# Substitutions in a nanobody against PirA

The target was the bacterial protein PirA.

Target sequence: MSNNIKHETDYSHDWTVEPNGGVTEVDSKHTPIIPEVGRSVDIENTGRGELTIQYQWGAPFMAGGWKVAKSHVVQRDETYHLQRPDNAFYHQRIVVINNGASRGFCTIYYH

Starting nanobody, numbered sequentially along the chain: QVQLQESGGGLVQAGGSLRLSCAASGNVHPFAPMGWYRQAPGKEREFVAAIYYLDMTDYADSVKGRFTISRDNAKNTVYLQMNSLKPEDTAVYYCASEDQKYWGQGTQVTVSS

Predicted starting complex, target first:
């Protein structure tokens, strides 16, 4: 049972990630003029298969779509801290990817 | 809300130089990233150069070392200095702002051999 008593740092959300390469965007930040760093999250893998969490970014005019700043494979039952990168700016997102055959589940804690 | 006007295009011989200007007006943010693109006849528009916050810059490989992007924030104007021009640089050059949300109408650059 999640605790909904609000503190400035206590925010979470449960996500599902479709199998076979499904991608769920769990956070985004867009600062296209003056770049700002994003925020860190913790991910708890609450499903049965591994998930991949990535911090991605893009800049105005940059070719090639999203660039990957950080990537981690989150094992079953693992809780992992994804620290905001120093080198991701402008358009930023955090995605969770499921390359497995079964639907994935995770809880993201936002800091 | 933002209008961009390019100028400085023209006809120049190979090996020559040309300076393009892009004046921005309207609701302009002085640090907004600005970019240059070009389009040659029968080709897709391609990235040339961009200038970012604190004047960080980026260039297409085909123009590195020959072209220099700069800006004057007091005039809301971005410049593209083009040196050692080649016939392959012949194109309409476009200025863009706010991640390609706003575009100028373009200025023709023609480099003769």
């Amino acid at each position: 049972m999640s605790n909904n008593i609000k503190h400035e740092t206590d925010y979470s959300h449960d996500w599902t990630v479709e199998p076979n390469g499904g991608v769920t965007e769990v956070d985004s930040k867009h600062t296209p003029i003056i770049p700002e760093v994003g925020r860190s999250v913790d991910i708890e893998n609450t499903g049965r298969g591994e998930l991949t969490i990535q911090y991605q970014w893009g800049a105005p005019f940059m070719a090639g779509g999203w660039k990957v700043a950080k990537s981690h494979v989150v094992q079953r039952d693992e809780t992992y801290h994804l620290q905001r990168p120093d080198n991701a700016f402008y358009h930023q997102r955090i995605v969770v990817i499921n390359n497995g055959a079964s639907r994935g589940f995770c809880t993201i804690y936002y800091h | 809300q933002v209008q961009l006007q390019e100028s400085g295009g023209g006809l120049v011989q190979a090996g020559g130089s040309l300076r393009l200007s892009c004046a921005a007006s309207g609701n302009v943010h002085p640090f907004a990233p600005m970019g240059w693109y070009r389009q040659a006849p029968g080709k897709e528009r391609e990235f040339v150069a961009a200038i970012y916050y604190l004047d960080m810059t980026d260039y297409a490989d085909s123009v590195k070392g020959r072209f220099t992007i700069s800006r004057d924030n007091a005039k809301n104007t971005v410049y593209l200095q083009m040196n050692s021009l080649k016939p392959e640089d012949t194109a309409v050059y476009y200025c863009a702002s706010e991640d390609q949300k706003y575009w100028g109408q373009g200025t023709q650059v023609t480099v003769s051999s």

Every structure and outcome here was computed, and none was measured in a laboratory.

## CDR1 and its partner loops

Predicted binding worsened with Phe31Glu + Asp99Leu, and the starting design was kept. Binder Phe31, in CDR1, had rested against target Ile34, while Asp99, in CDR3, had touched target Pro60 and hydrogen-bonded to His91 and the Phe61 backbone. The variant could not be placed reliably, perhaps because glutamate suits a hydrophobic neighbour poorly and leucine has no polar side chain.

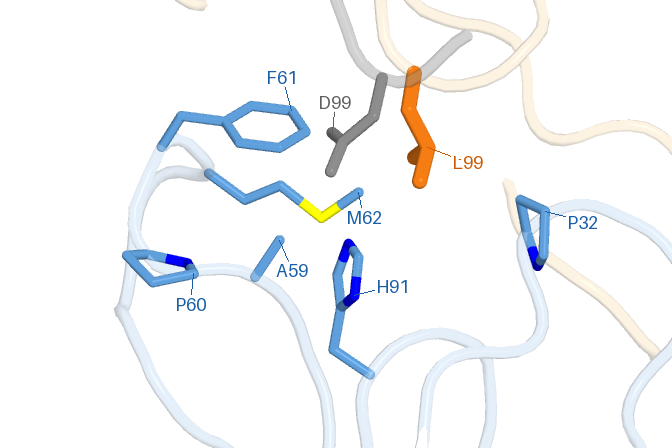
Asp99Leu near target Pro60, Phe61 and His91, with the old side chain gray, the new one orange and target residues blue. These views use one predicted model apiece and draw its polar contacts as dashes; a bond that most other predictions lack is treated as absent in the text.

Relative to the starting design, Pro33Asn + Tyr52Ser weakened the predicted association. Binder Pro33 had nestled among target Pro32, Ile33, Pro60, Phe61 and Tyr90. Tyr52, in CDR2, had covered target Ala59, Pro60 and Tyr90 and hydrogen-bonded to the Pro60 backbone. Replacing both rings with small polar groups probably removed too much packing surface, and no dependable pose emerged.

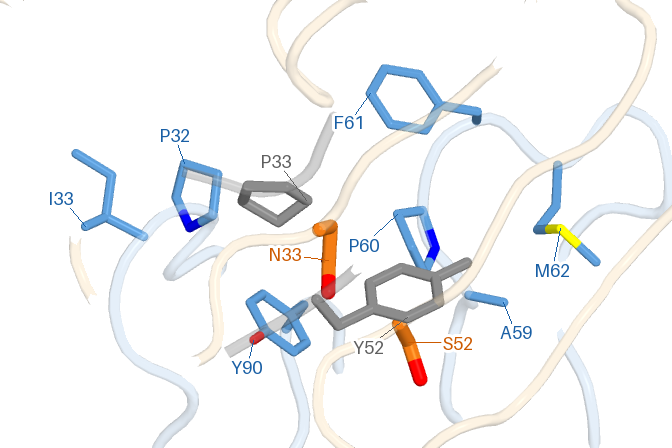
Pro33Asn + Tyr52Ser beside target Pro60, Phe61 and Tyr90.

With Pro33Phe + Ala96Tyr, modelled binding suffered and the pose became uncertain. Phenylalanine kept binder position 33 hydrophobic but added bulk, as did tyrosine at CDR3 position 96, where alanine had only grazed target Phe61. Either ring may have crowded the site.

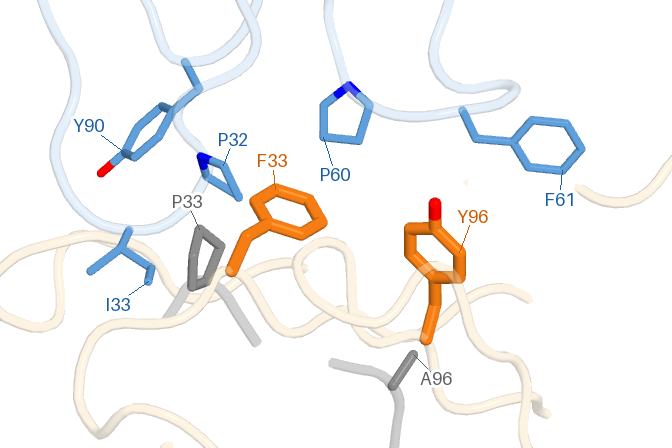
Pro33Phe + Ala96Tyr near target Ile33, Pro60 and Phe61.

## Around target Phe61

For Gly35Arg + Tyr52Gln, computed binding deteriorated. Binder Gly35, in CDR1, had lightly touched target Phe61, and a long, charged arginine may not have fitted there. Glutamine also removed the ring at binder position 52. The complex was not confidently modelled, and the starting design remained the best so far.

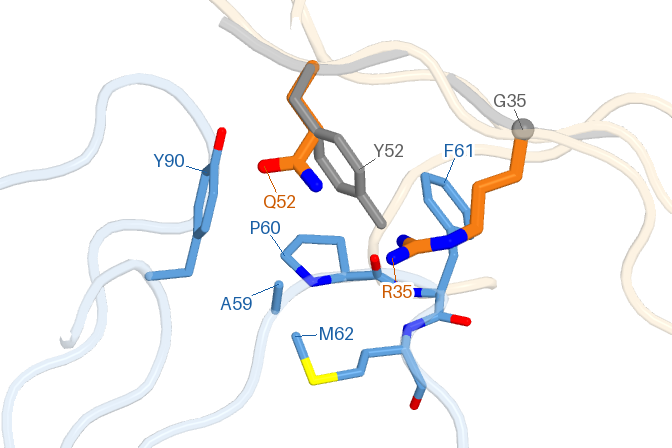
Gly35Arg + Tyr52Gln laid onto the earlier pose, near target Pro60, Phe61 and Tyr90.

By prediction, Gly35Ala + Gln100Lys made binding much stronger. Where glycine had merely brushed target Phe61, alanine packed against it, suggesting that a methyl group filled a small gap. In CDR3, Lys100 lay against the same ring, as glutamine had; lysine's hydrocarbon stem and positive charge can both suit an aromatic partner. The two effects could not be separated, and both substitutions were carried forward.

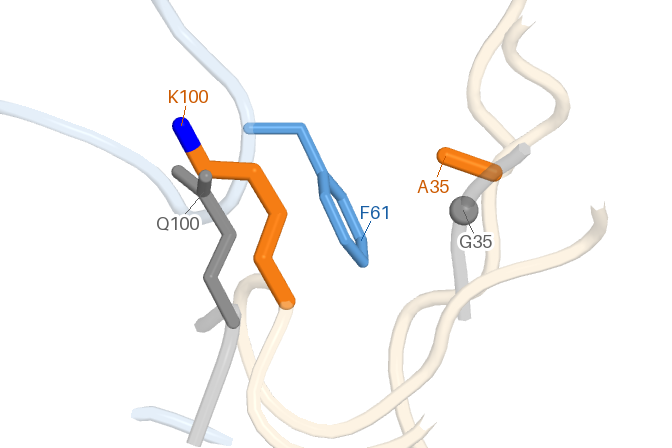
Gly35Ala + Gln100Lys beside target Phe61.

Carrying Ala96Trp + Asp99Thr, the binder formed a far weaker predicted interaction than the best design so far, with no reliable placement. Tryptophan may have overfilled alanine's space at the edge of target Phe61. Threonine removed the carboxylate of binder Asp99, which had hydrogen-bonded to that residue's backbone.

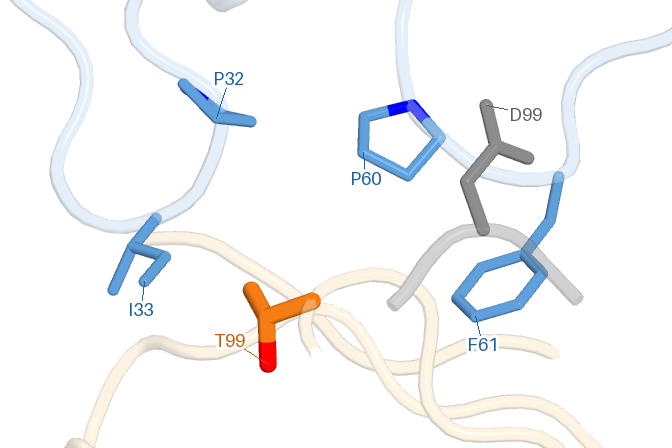
Asp99Thr laid onto the earlier pose, near target Pro60 and Phe61.

## The target's Ile33 to Pro35 stretch

Modelled binding fell sharply with Ala35Glu + Tyr53His. Binder Tyr53, in CDR2, had lain on target Ile34 and Pro35, with a backbone hydrogen bond to Tyr90. Histidine offered a smaller, more polar ring, while glutamate brought negative charge to the methyl group's place beside target Phe61. Either could explain the unresolved pose.

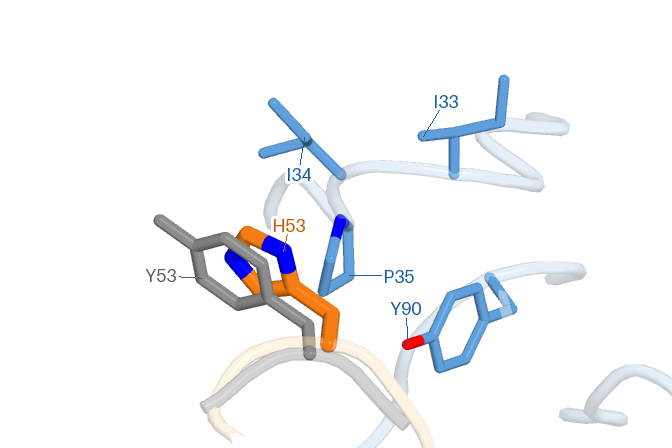
Tyr53His laid onto the earlier pose, near target Ile34, Pro35 and Tyr90.

Relative to the best design so far, His29Ile + Asp99Phe greatly weakened the computed association. Binder His29, in CDR1, had touched target Ile33, a plausible partner for isoleucine too. Phenylalanine, however, could not reproduce an aspartate's hydrogen bond to the target backbone. With no trustworthy pose, neither substitution could be judged alone.

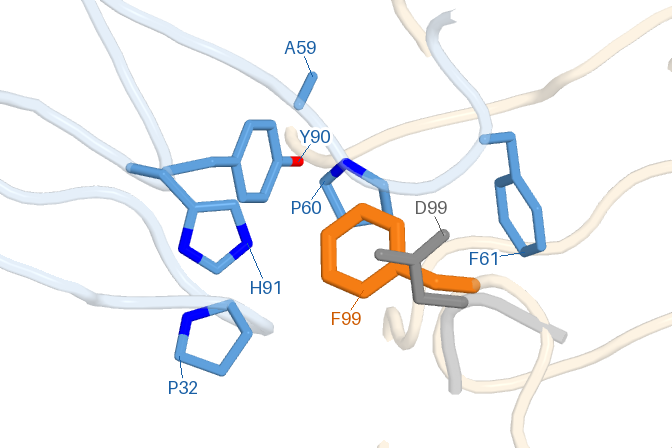
Asp99Phe laid onto the earlier pose, near target Pro60, Phe61 and His91.

With Phe31Asn + Ala35Gly, predicted binding suffered badly and the binder's placement was unclear. The variant gave up two nonpolar contacts, binder Phe31 on target Ile34 and binder Ala35 on target Phe61. The result was consistent with a useful methyl group at position 35, but did not isolate it.

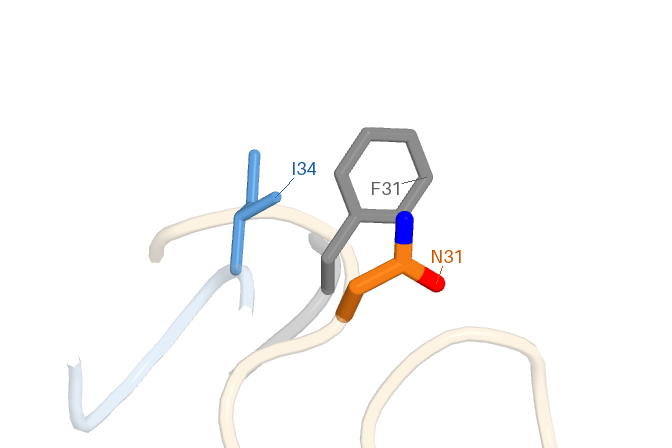
Phe31Asn laid onto the earlier pose, beside target Ile34.

For Tyr53Phe + Lys100Gln, modelled binding deteriorated. Phe53 kept the packing on target Ile34 and Pro35 and the backbone hydrogen bond to Tyr90, and Gln100 still met target Phe61. Elsewhere, binder Phe31 lost touch with target Ile34. The missing hydroxyl or charge may have mattered, but the contacts at the substituted positions did not explain the decline.

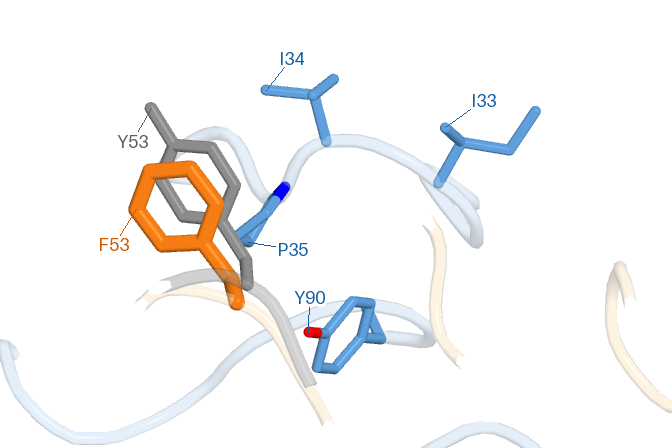
Tyr53Phe beside target Ile34, Pro35 and Tyr90.

By prediction, Ala32Tyr + Ala35Pro made binding much weaker, leaving no credible pose. Binder Ala32 had only skimmed target Ile33, and tyrosine may have been too large there. Proline, replacing the alanine against target Phe61, removed a backbone NH and may have distorted the strand leaving CDR1.

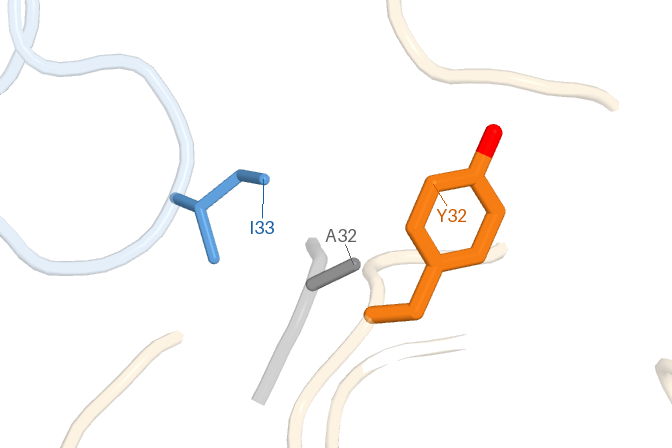
Ala32Tyr laid onto the earlier pose, beside target Ile33.

## CDR3 and the flank of CDR2

Carrying Ser97Ile + Asp99Ser, the binder formed a weaker predicted interaction than the best design so far. Ile97, like the serine before it, made only glancing contact with target Phe61. Ser99 still touched target Pro60 but lost the hydrogen bond to the Phe61 backbone, the likeliest cause of the decline.

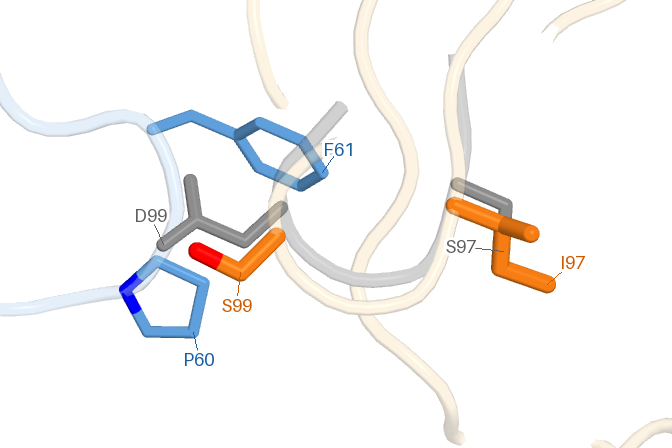
Ser97Ile + Asp99Ser beside target Pro60 and Phe61.

Computed binding worsened greatly with Tyr53Leu + Ser97Trp, and the pose was indeterminate. Leucine lacked the flat ring that had covered target Ile34 and Pro35, while tryptophan may have been too bulky for serine's place near target Phe61.

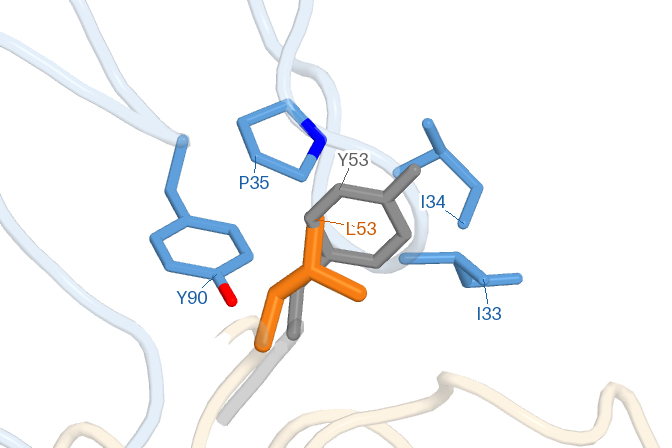
Tyr53Leu near target Ile34, Pro35 and Tyr90.

Relative to the best design so far, Met56Arg + Lys100Arg strengthened the predicted association. In CDR2, Arg56 just reached target Tyr90, whereas methionine had made no consistent contact. Arg100 kept lysine's packing on target Phe61, although binder Ala50 lost its contact with that ring. Arginine's flat, cationic end can pair well with aromatic rings, which may have helped at either position. Both substitutions were carried forward.

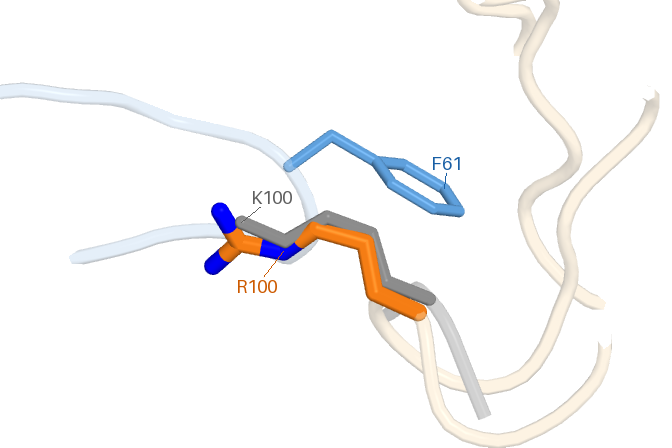
Lys100Arg beside target Phe61.

## Facing target Pro60 and Tyr90

With Tyr52Gly + Arg56Ile, modelled binding suffered severely. Gly52 scarcely reached target Pro60 and Tyr90 and lost tyrosine's hydrogen bond, and Ile56 made no lasting contact. Binder framework residues Tyr37 and Phe47 left target Phe61, and Asp99 stopped packing on target Pro60. New contacts, binder Pro33 with target Pro32 and Ile33 and binder Phe47 with target Ala63, did not compensate. The ring at position 52 may have helped seat the whole interface.

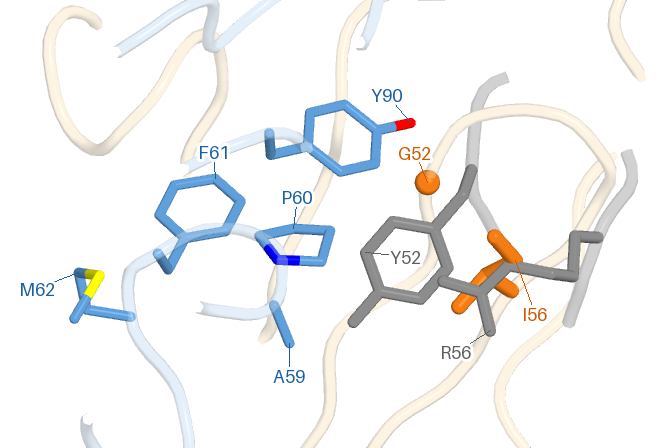
Tyr52Gly + Arg56Ile near target Pro60, Phe61 and Tyr90.

For Tyr52Asn + Ala96Trp, predicted binding deteriorated steeply, with no convincing pose. Asparagine can form hydrogen bonds but probably lacked tyrosine's reach and surface against target Pro60 and Tyr90. Tryptophan again put bulk near target Phe61.

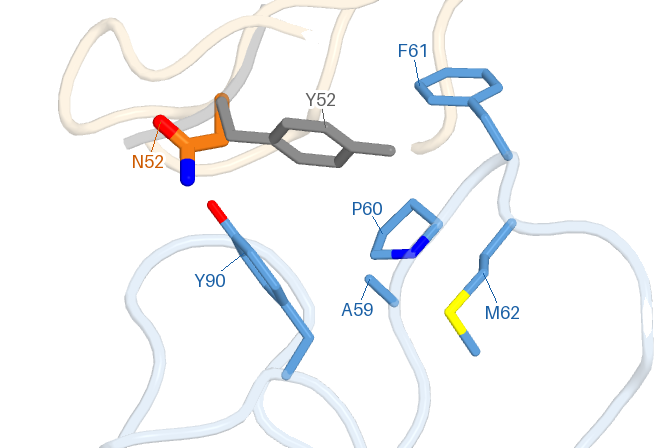
Tyr52Asn laid onto the earlier pose, near target Pro60, Phe61 and Tyr90.

By prediction, Pro33Asp + Tyr53Trp made binding far weaker. Aspartate placed a charge where proline had fitted against target Pro60, Phe61 and Tyr90, and tryptophan enlarged the ring facing target Ile34 and Pro35. The complex could not be modelled with confidence, and either change may have been responsible.

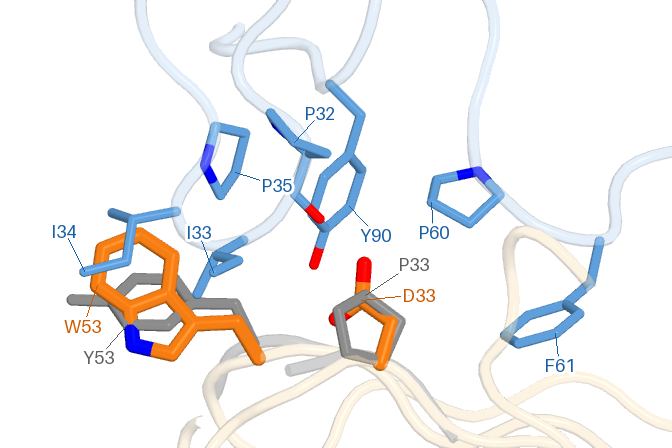
Pro33Asp + Tyr53Trp laid onto the earlier pose, near target Ile34, Pro35, Pro60, Phe61 and Tyr90.

Carrying Tyr52Asp + Asp99Tyr, the binder formed a much weaker computed interaction than the best design so far, and its placement was doubtful. The swap preserved composition but altered both residues that had hydrogen-bonded to the target backbone at Pro60 and Phe61. Each site apparently depended on its own side chain's shape and chemistry.

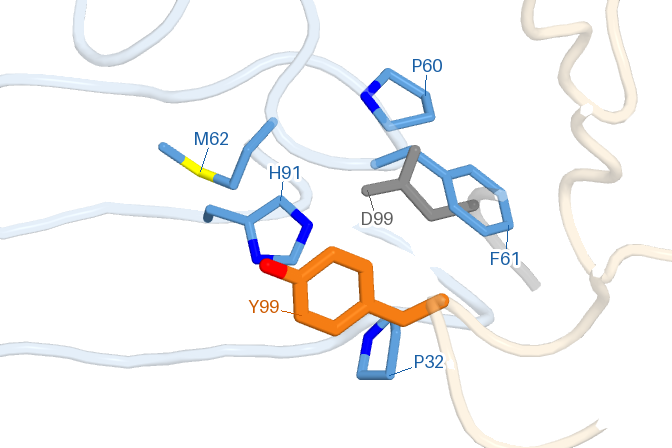
Asp99Tyr near target Pro60, Phe61 and His91.

## What PirA wants from a binder

The best design overall carried Gly35Ala + Met56Arg + Gln100Arg. Its interface was confidently modelled, and its predicted binding was far stronger than that of the starting design.

Final sequence: QVQLQESGGGLVQAGGSLRLSCAASGNVHPFAPMAWYRQAPGKEREFVAAIYYLDRTDYADSVKGRFTISRDNAKNTVYLQMNSLKPEDTAVYYCASEDRKYWGQGTQVTVSS

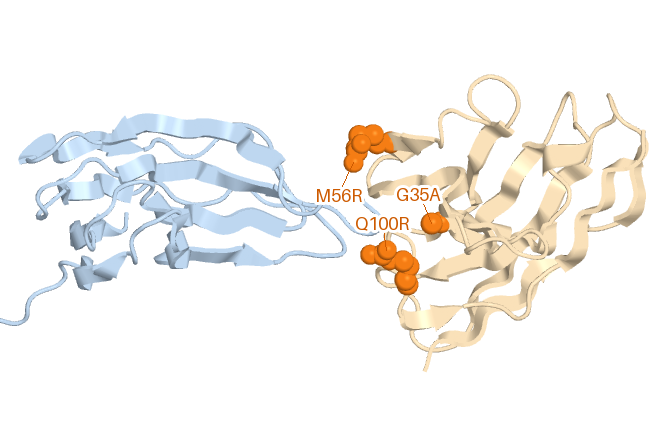
The final complex, with the target pale blue, the binder pale orange and side chains that differ from the start as orange spheres.

The predictions favored a close fit around target Phe61, provided by binder Pro33, a small Ala35, the framework aromatics Tyr37 and Phe47, and a long, cationic Arg100. They favored binder Tyr52 for packing on target Pro60 and Tyr90 and bonding to the Pro60 backbone, and Asp99 for bonding to the Phe61 backbone. Binder Tyr53 covered target Ile34 and Pro35, His29 met target Ile33, and Arg56 was favored at the rim near target Tyr90.

Because substitutions came in pairs, preferences at single positions remain inferences. The predictions argued against replacing binder Pro33, Tyr52, Tyr53 or Asp99, making position 31 polar, putting charge or proline at 35, and adding bulk at 32, 96 or 97.